Q: The target is the Phase 1 flagellin transcriptional repressor from Enterobacteriaceae.

Target sequence: MNDISYGREAEKWPREYSMLARRIQFLRFNDYPVKLVSGNGQSIIGYISKFNQKENMILASDEAKGSNRIEVKLEFLASLEELPISENLTSRLIAADFFNVQPCEPTRKDFFSICNKCFKQGVGIKVHMLDGRILIGETTGVNACQVGMIRPNGNHMQIMFDWVSRITSSDYSD

Starting minibinder: MFTDRESVLAALEALMEKYRKEGNSDAYAMVMGVKEFVKRASPEEFERFLAGEGNKNYSAEEVREILDALERL

Folding the sequences together gives this model.
Amino acid sequence: MNDISYGREAEKWPREYSMLARRIQFLRFNDYPVKLVSGNGQSIIGYISKFNQKENMILASDEAKGSNRIEVKLEFLASLEELPISENLTSRLIAADFFNVQPCEPTRKDFFSICNKCFKQGVGIKVHMLDGRILIGETTGVNACQVGMIRPNGNHMQIMFDWVSRITSSDYSD
Amino acid sequence: MFTDRESVLAALEALMEKYRKEGNSDAYAMVMGVKEFVKRASPEEFERFLAGEGNKNYSAEEVREILDALERL
Repeated sequence: MNDISYGREAEKWPREYSMLARRIQFLRFNDYPVKLVSGNGQSIIGYISKFNQKENMILASDEAKGSNRIEVKLEFLASLEELPISENLTSRLIAADFFNVQPCEPTRKDFFSICNKCFKQGVGIKVHMLDGRILIGETTGVNACQVGMIRPNGNHMQIMFDWVSRITSSDYSD
Repeated sequence: MFTDRESVLAALEALMEKYRKEGNSDAYAMVMGVKEFVKRASPEEFERFLAGEGNKNYSAEEVREILDALERL
């Protein structure tokens, strides 16, 4: 399959984070370390110590029950990567002050069709992020707001469409 | 029904494949999370799961729904 999508030109007023929220709670309850990347490409590595679902906000910390906490608003979250729980992970919250700053506008695109087609067919996708990252992996599900993928390193990742410029099937060369 | 952990994990993978082909992302994600739980479960947690009991991550109803779906594969 050789498809490319720049997304549908529809506006999405309130973002729904139900799929992401379910995964966040699992990761929090099981003490998985995570890498969180903002729409502007700022990243932190830490643990999800709390999730304020009413405010769509994660409290990230340097330890699973740590007191050194940083607020992460889901509206600025571009990707969440689940890191291996068995690694000797040192938290990297130092650069987190810039996470909730929006230096550019989100795309407000919908990539459901290409992602769902690839999901059903078992074909990988290539996701071009606004921050310049190119993320390749096998899809693990999709809704109107996000797609999950298993990276080549085996890590599960959630990618928010608001911060995506285009998506192609993995068989497609730009 | 009552099998070793590896047999349960293989069945969960087959169930994920079924939901993937159906385009059922919610069910796929649910079973994937259950597989991750079963992979890490203590022997006691695993036996409770096989008995259809709820846990910190999943209600008894959710567990029983998955076990029923596994039996129908």

Every structure and outcome here is computed, with nothing measured in a laboratory.

What does M32L+E36Q do?

A: Predicted binding is improved, making this the baseline. In the binder's second helix, Glu36 forms a salt bridge with target Arg23 but sits near the negative target Glu82. Neutral Gln36 hydrogen-bonds to both, plausibly relieving repulsion. Binder Leu32 keeps methionine's contact with target Thr140 but loses His156.

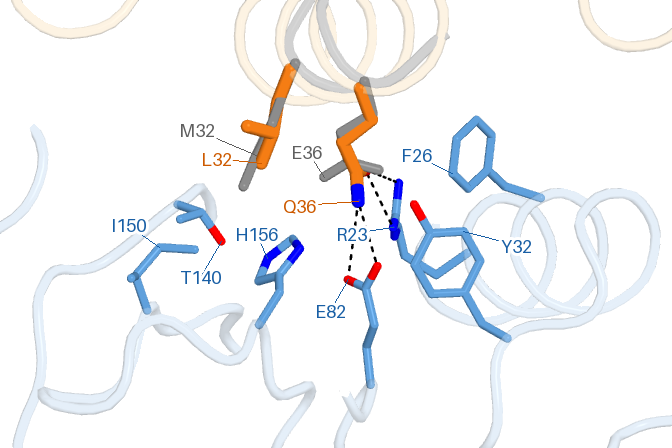
E36Q and M32L near target Arg23, Glu82 and Thr140, with old side chains gray, new ones orange and target residues blue. Throughout, dashed lines are the polar contacts of just the one model drawn; some don't hold up in repeat predictions, and the text doesn't count them.

Q: What about G23Y+N57L?

A: It is predicted to bind far more weakly. Both are loop positions: binder Gly23 grazes target Asn116, Phe119 and Lys120, while binder Asn57 rests against target Phe26. The variant has no reliable pose, so contacts cannot explain the loss.

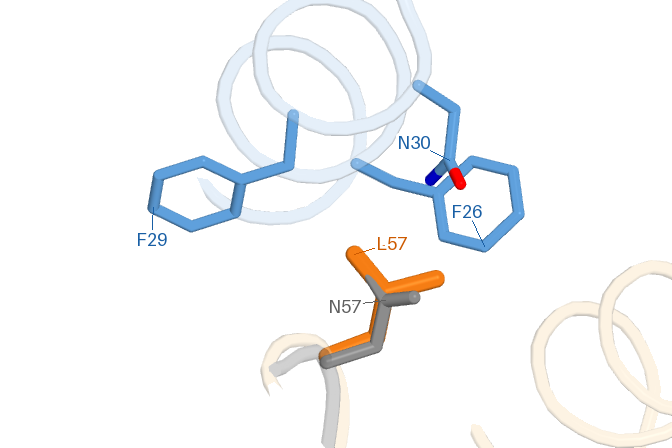
N57L, overlaid on the earlier pose, beside target Phe26, Phe29 and Asn30.

Q: How does A29Q+G33M+F37W fare?

A: It outperforms in silico and becomes the baseline. In the binder's second helix, Ala29 and Gly33 hardly reach the target. Gln29 now hydrogen-bonds to target Thr140's backbone, and Met33 lies against target Arg22, Arg23 and Phe26. Binder Trp37, like the phenylalanine before it, only brushes the surface. The longer reach at 29 and 33 may help, though neither edit is isolated.

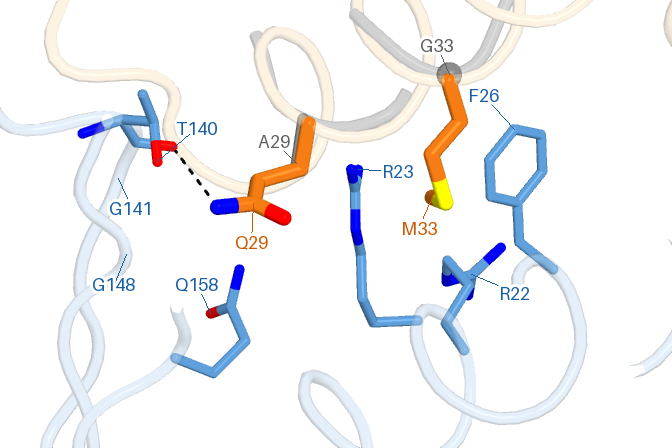
G33M and A29Q near target Arg22, Arg23, Phe26 and Thr140.

Q: And R20Y+R40M+K56Y?

A: Predicted binding is sharply reduced. Arg20, in the binder's first helix, hydrogen-bonds to the backbone of target Phe119 and Lys120; tyrosine merely packs against Phe119. Binder Met40 trades target Ile85 for Phe26, Asn30 and Tyr32, while binder Tyr56 swaps a backbone bond to target Phe29 for a bond to Asn30. The new contacts apparently cannot compensate.

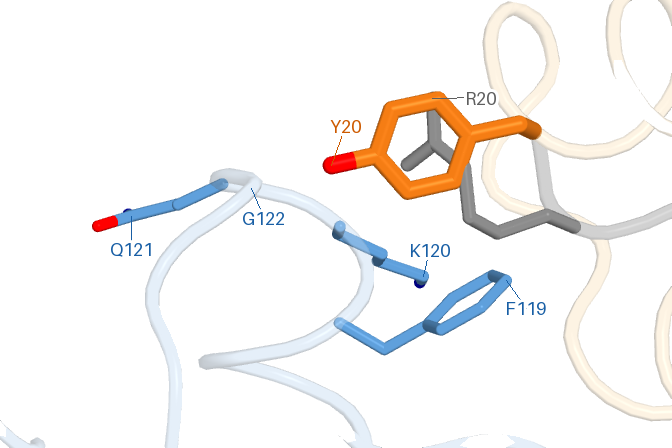
R20Y beside target Phe119, Lys120 and Gly122.

Q: What happens with K21Q+Y28I+N57M?

A: It underperforms badly in silico. In the binder's second helix, Ile28 keeps tyrosine's contact with target Phe119 but loses Thr140. Binder Met57 gives up asparagine's hydrogen bond to target Asn30 and lies against Phe26 and Phe29. Either loss could matter more than the edit at binder Lys21, which scarcely meets the target.

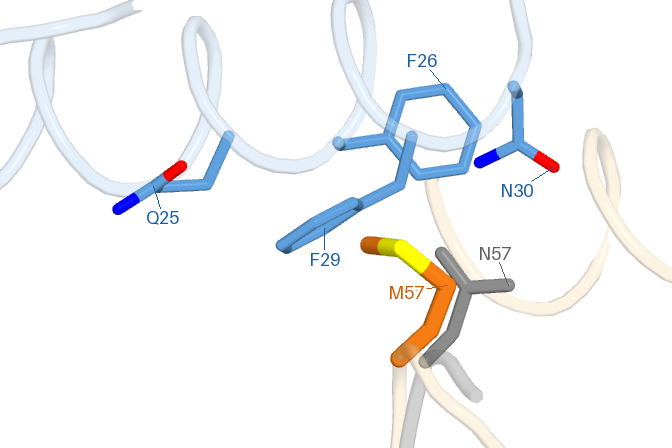
N57M near target Phe26, Phe29 and Asn30.

Q: What follows from R20Q+D26N+Q29F?

A: The combination is predicted to be harmful. Binder Gln20 keeps only one of arginine's two backbone bonds. Binder Phe29 contacts target Met19, Arg23, His156 and Gln158 but cannot replace glutamine's bond to Thr140. Binder position 26 skims target Met19 either way, so the lost hydrogen bonds are likelier causes.

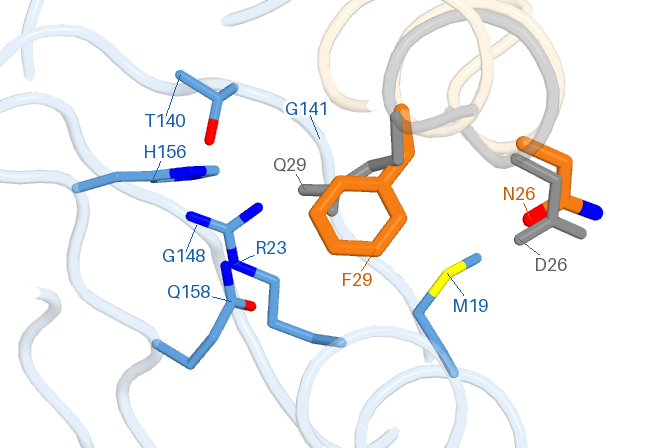
Q29F and D26N near target Met19, Arg23, Thr140 and His156.

Q: And S25K+Y28F?

A: Predicted binding is greatly reduced. In the binder's second helix, Ser25 nestles against target Gly141 and bonds to Val142's backbone, while Tyr28 covers target Phe119 and Thr140. Lysine may be too long for serine's spot, but without a dependable pose that remains a guess.

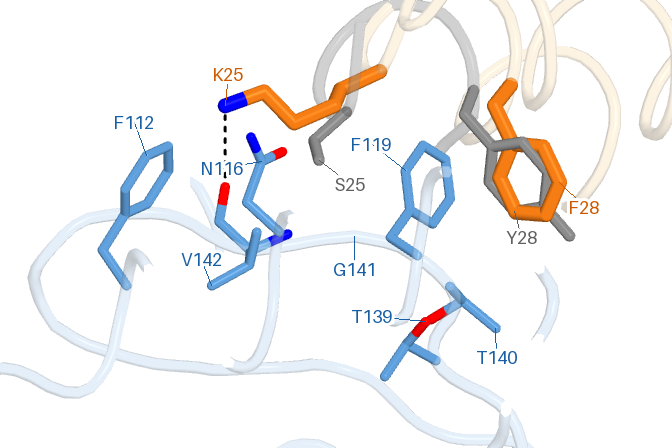
S25K and Y28F near target Phe119, Thr140, Gly141 and Val142.

Q: What does L32M+M33G change?

A: Predicted binding is essentially unchanged, and the baseline stays. Binder Gly33 surrenders methionine's packing against target Arg22, Arg23 and Phe26, while binder Met32 adds a contact with target Arg23. Either the edits offset each other or that packing contributes little.

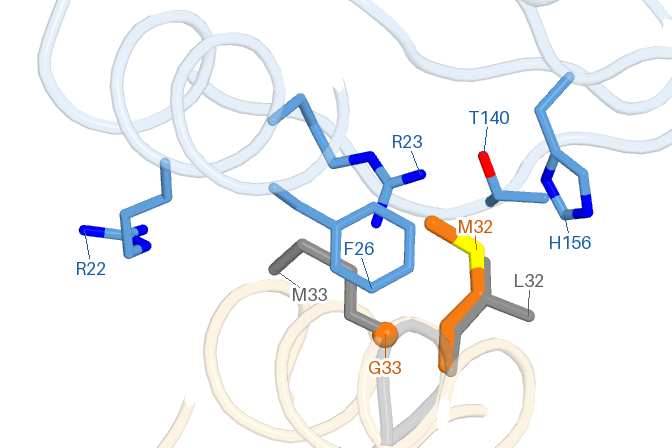
L32M and M33G near target Arg22, Arg23, Phe26 and His156.

Q: How about Y28M+W37V?

A: The pair is predicted to be harmless but is not kept. Binder Met28 reaches target Phe119 and Thr140 as tyrosine does, and binder Val37 packs against target Phe26, which tryptophan only grazes. Neither position seems to require an aromatic ring.

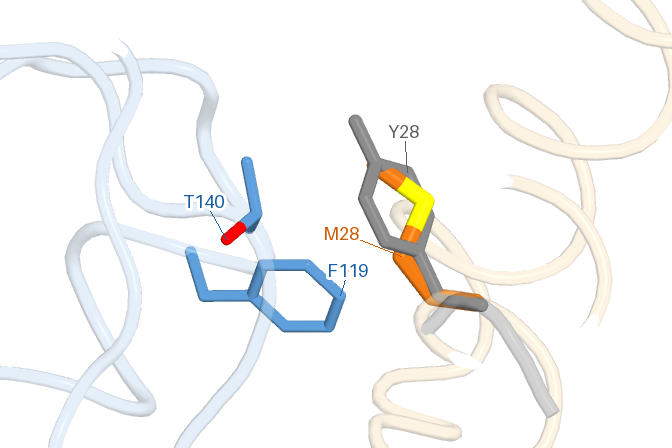
Y28M beside target Phe119 and Thr140.

Q: What comes of G23Y+R40S+N57M?

A: This variant is predicted to bind much more weakly. Binder Tyr23 adds packing against target Asn116 and Lys120, but short Ser40 loses arginine's reach to target Ile85, and binder Met57 again lacks the bond to target Asn30. The round cannot separate these effects.

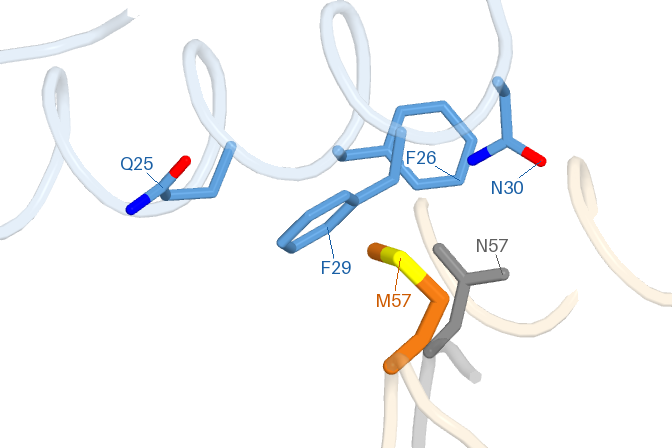
N57M beside target Phe26, Phe29 and Asn30.

Q: And M30L+Y58F?

A: It is predicted to bind more tightly and becomes the baseline. Without its hydroxyl, the binder's loop residue 58 goes from grazing target Phe26 to packing against it, a plausible hydrophobic gain. Leu30, in the binder's second helix, newly brushes target Arg22. Binder Gln29 and Arg40 also gain hydrogen bonds, to target Arg23 and Asn30's backbone respectively, so the benefit may be partly indirect.

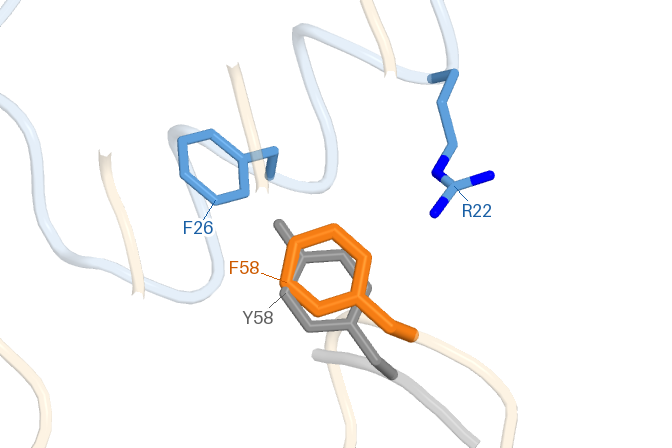
Y58F near target Arg22 and Phe26.

Q: What does N57Q+E62A do?

A: Predicted binding is reduced. Binder Gln57 still contacts target Phe26 and Phe29 but loses asparagine's hydrogen bonds to Asn30 and Arg22, the latter made through the binder's backbone. Ala62, in the binder's fourth helix, removes a salt bridge to target Arg22. Both losses could contribute.

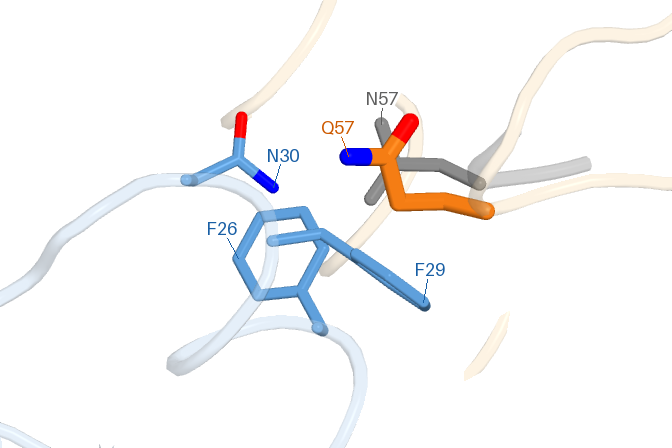
N57Q near target Phe26, Phe29 and Asn30.

Q: How does Q29E+M33W+E62F compare?

A: It underperforms by a wide margin in silico. Binder Glu29 forms a salt bridge with target Arg22 but abandons glutamine's bonds to Arg23 and Thr140. Binder Trp33 retains only target Phe26, and binder Phe62 loses glutamate's salt bridge. The new charge pair seems a poor exchange.

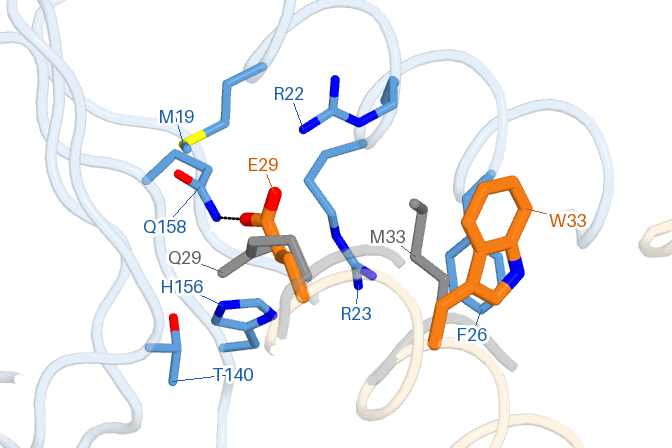
Q29E and M33W near target Arg22, Arg23, Phe26 and Thr140.

Q: What about R20V+W37M+N57Y?

A: These edits are predicted to be very harmful together. Binder Val20 touches target Phe119 and Lys120 but has no side-chain donor for their backbone oxygens. Binder Met37 loosens contact with target Phe26. Binder Tyr57 preserves asparagine's contacts, including the bond to target Asn30, so suspicion falls mainly on losing binder Arg20.

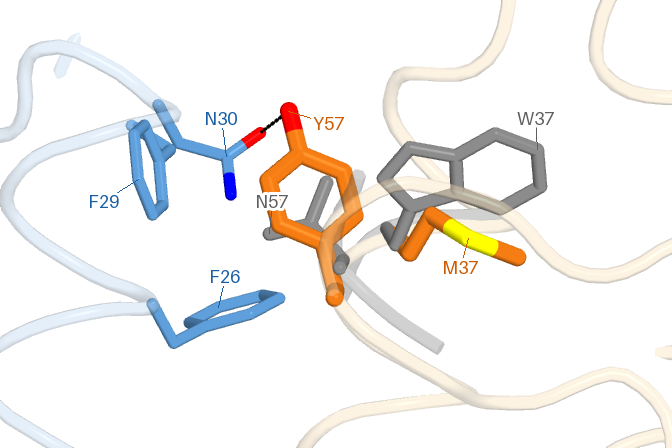
N57Y and W37M near target Phe26, Phe29 and Asn30.

Q: And M33A+Q36E+L70I?

A: It is predicted to bind more weakly. Binder Glu36 regains its salt bridge to target Arg23 and bonds to His156, but again puts negative charge beside target Glu82, a plausible penalty. Binder Ala33 keeps only target Phe26, and binder position 70 has no lasting target contact either way.

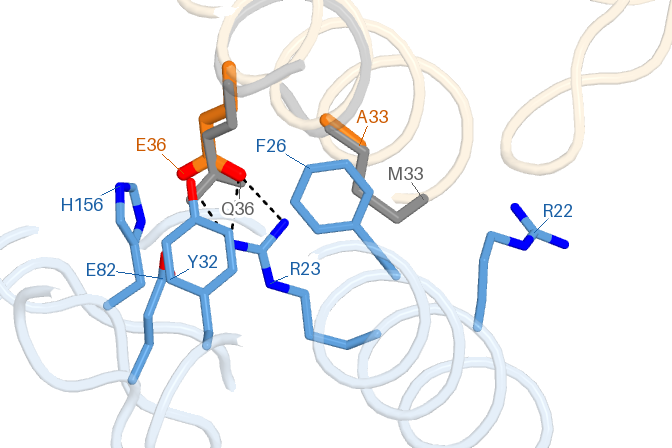
Q36E and M33A near target Arg23, Phe26, Glu82 and His156.

Q: What happens with Y28L+L32D?

A: The pair underperforms in silico. Binder Leu28 retains target Phe119 and Thr140, and binder Asp32 adds a salt bridge to target Arg23 and a bond to His156. However, binder Arg20 and Gln29 lose bonds to target Lys120 and Arg23 respectively. Those losses, or the cost of stripping water from aspartate, may outweigh the gains.

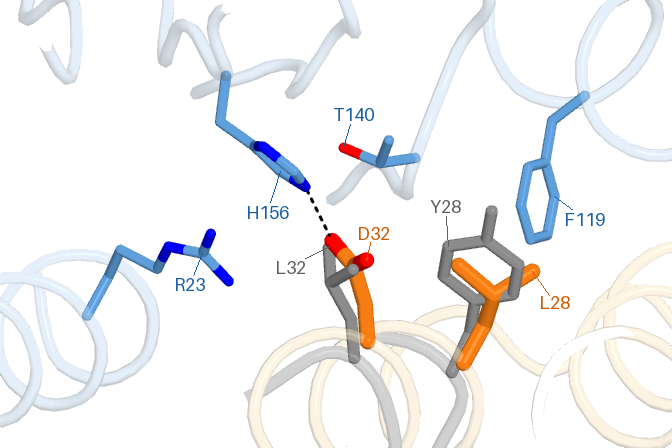
L32D and Y28L near target Arg23, Phe119, Thr140 and His156.

Q: And Q29G+N57Y?

A: Predicted binding is reduced. Binder Gly29 loses glutamine's bonds to target Arg23 and Thr140 and may destabilize its helix. Binder Tyr57 this time lacks both the bond to target Asn30 and the packing against Phe26, so either edit could be responsible.

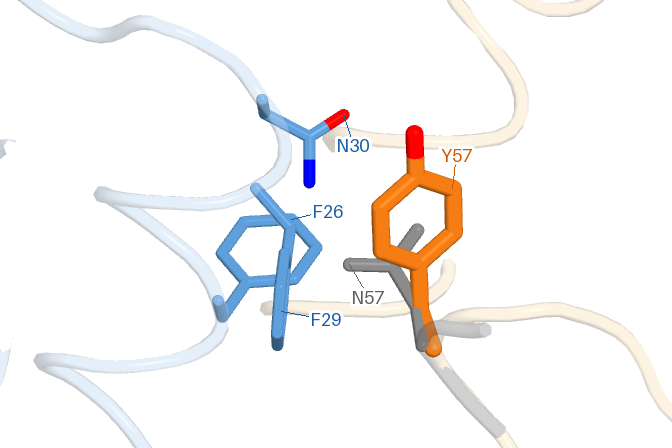
N57Y beside target Phe26, Phe29 and Asn30.

Q: Which design comes out best?

A: The baseline carrying A29Q+M30L+M32L+G33M+E36Q+F37W+Y58F, which has a confidently modelled interface and is predicted to bind far more tightly than the start.

Its sequence: MFTDRESVLAALEALMEKYRKEGNSDAYQLVLMVKQWVKRASPEEFERFLAGEGNKNFSAEEVREILDALERL

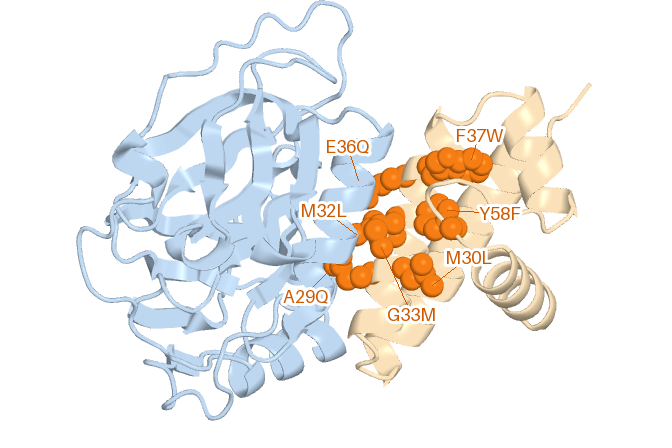
The final complex, with the target pale blue, the binder pale orange and side chains that differ from the start as orange spheres.

Q: What does this target want from a binder?

A: The predictions favor precise hydrogen bonds around hydrophobic packing, though no edit appears alone. On the binder, they favor Arg20 for the backbone of target Phe119 and Lys120, small Ser25 for target Val142's backbone, Gln29 for target Arg23 and Thr140, and neutral Gln36 between target Arg23 and Glu82. Binder Arg40, Asn57 and Glu62 supply further polar contacts with target Asn30 and Arg22.

Binder position 28 suits tyrosine or methionine spanning target Phe119 and Thr140, and position 32 suits leucine or methionine. Binder Met33, Trp37 and Phe58 surround target Phe26, with some latitude at 33 and 37.

The predictions disfavor variants with acidic side chains at binder positions 29, 32 or 36, tyrosine at 23 or lysine at 25, and those that trade the hydrogen bonds of binder Arg20, Gln29 or Asn57 for hydrophobic bulk.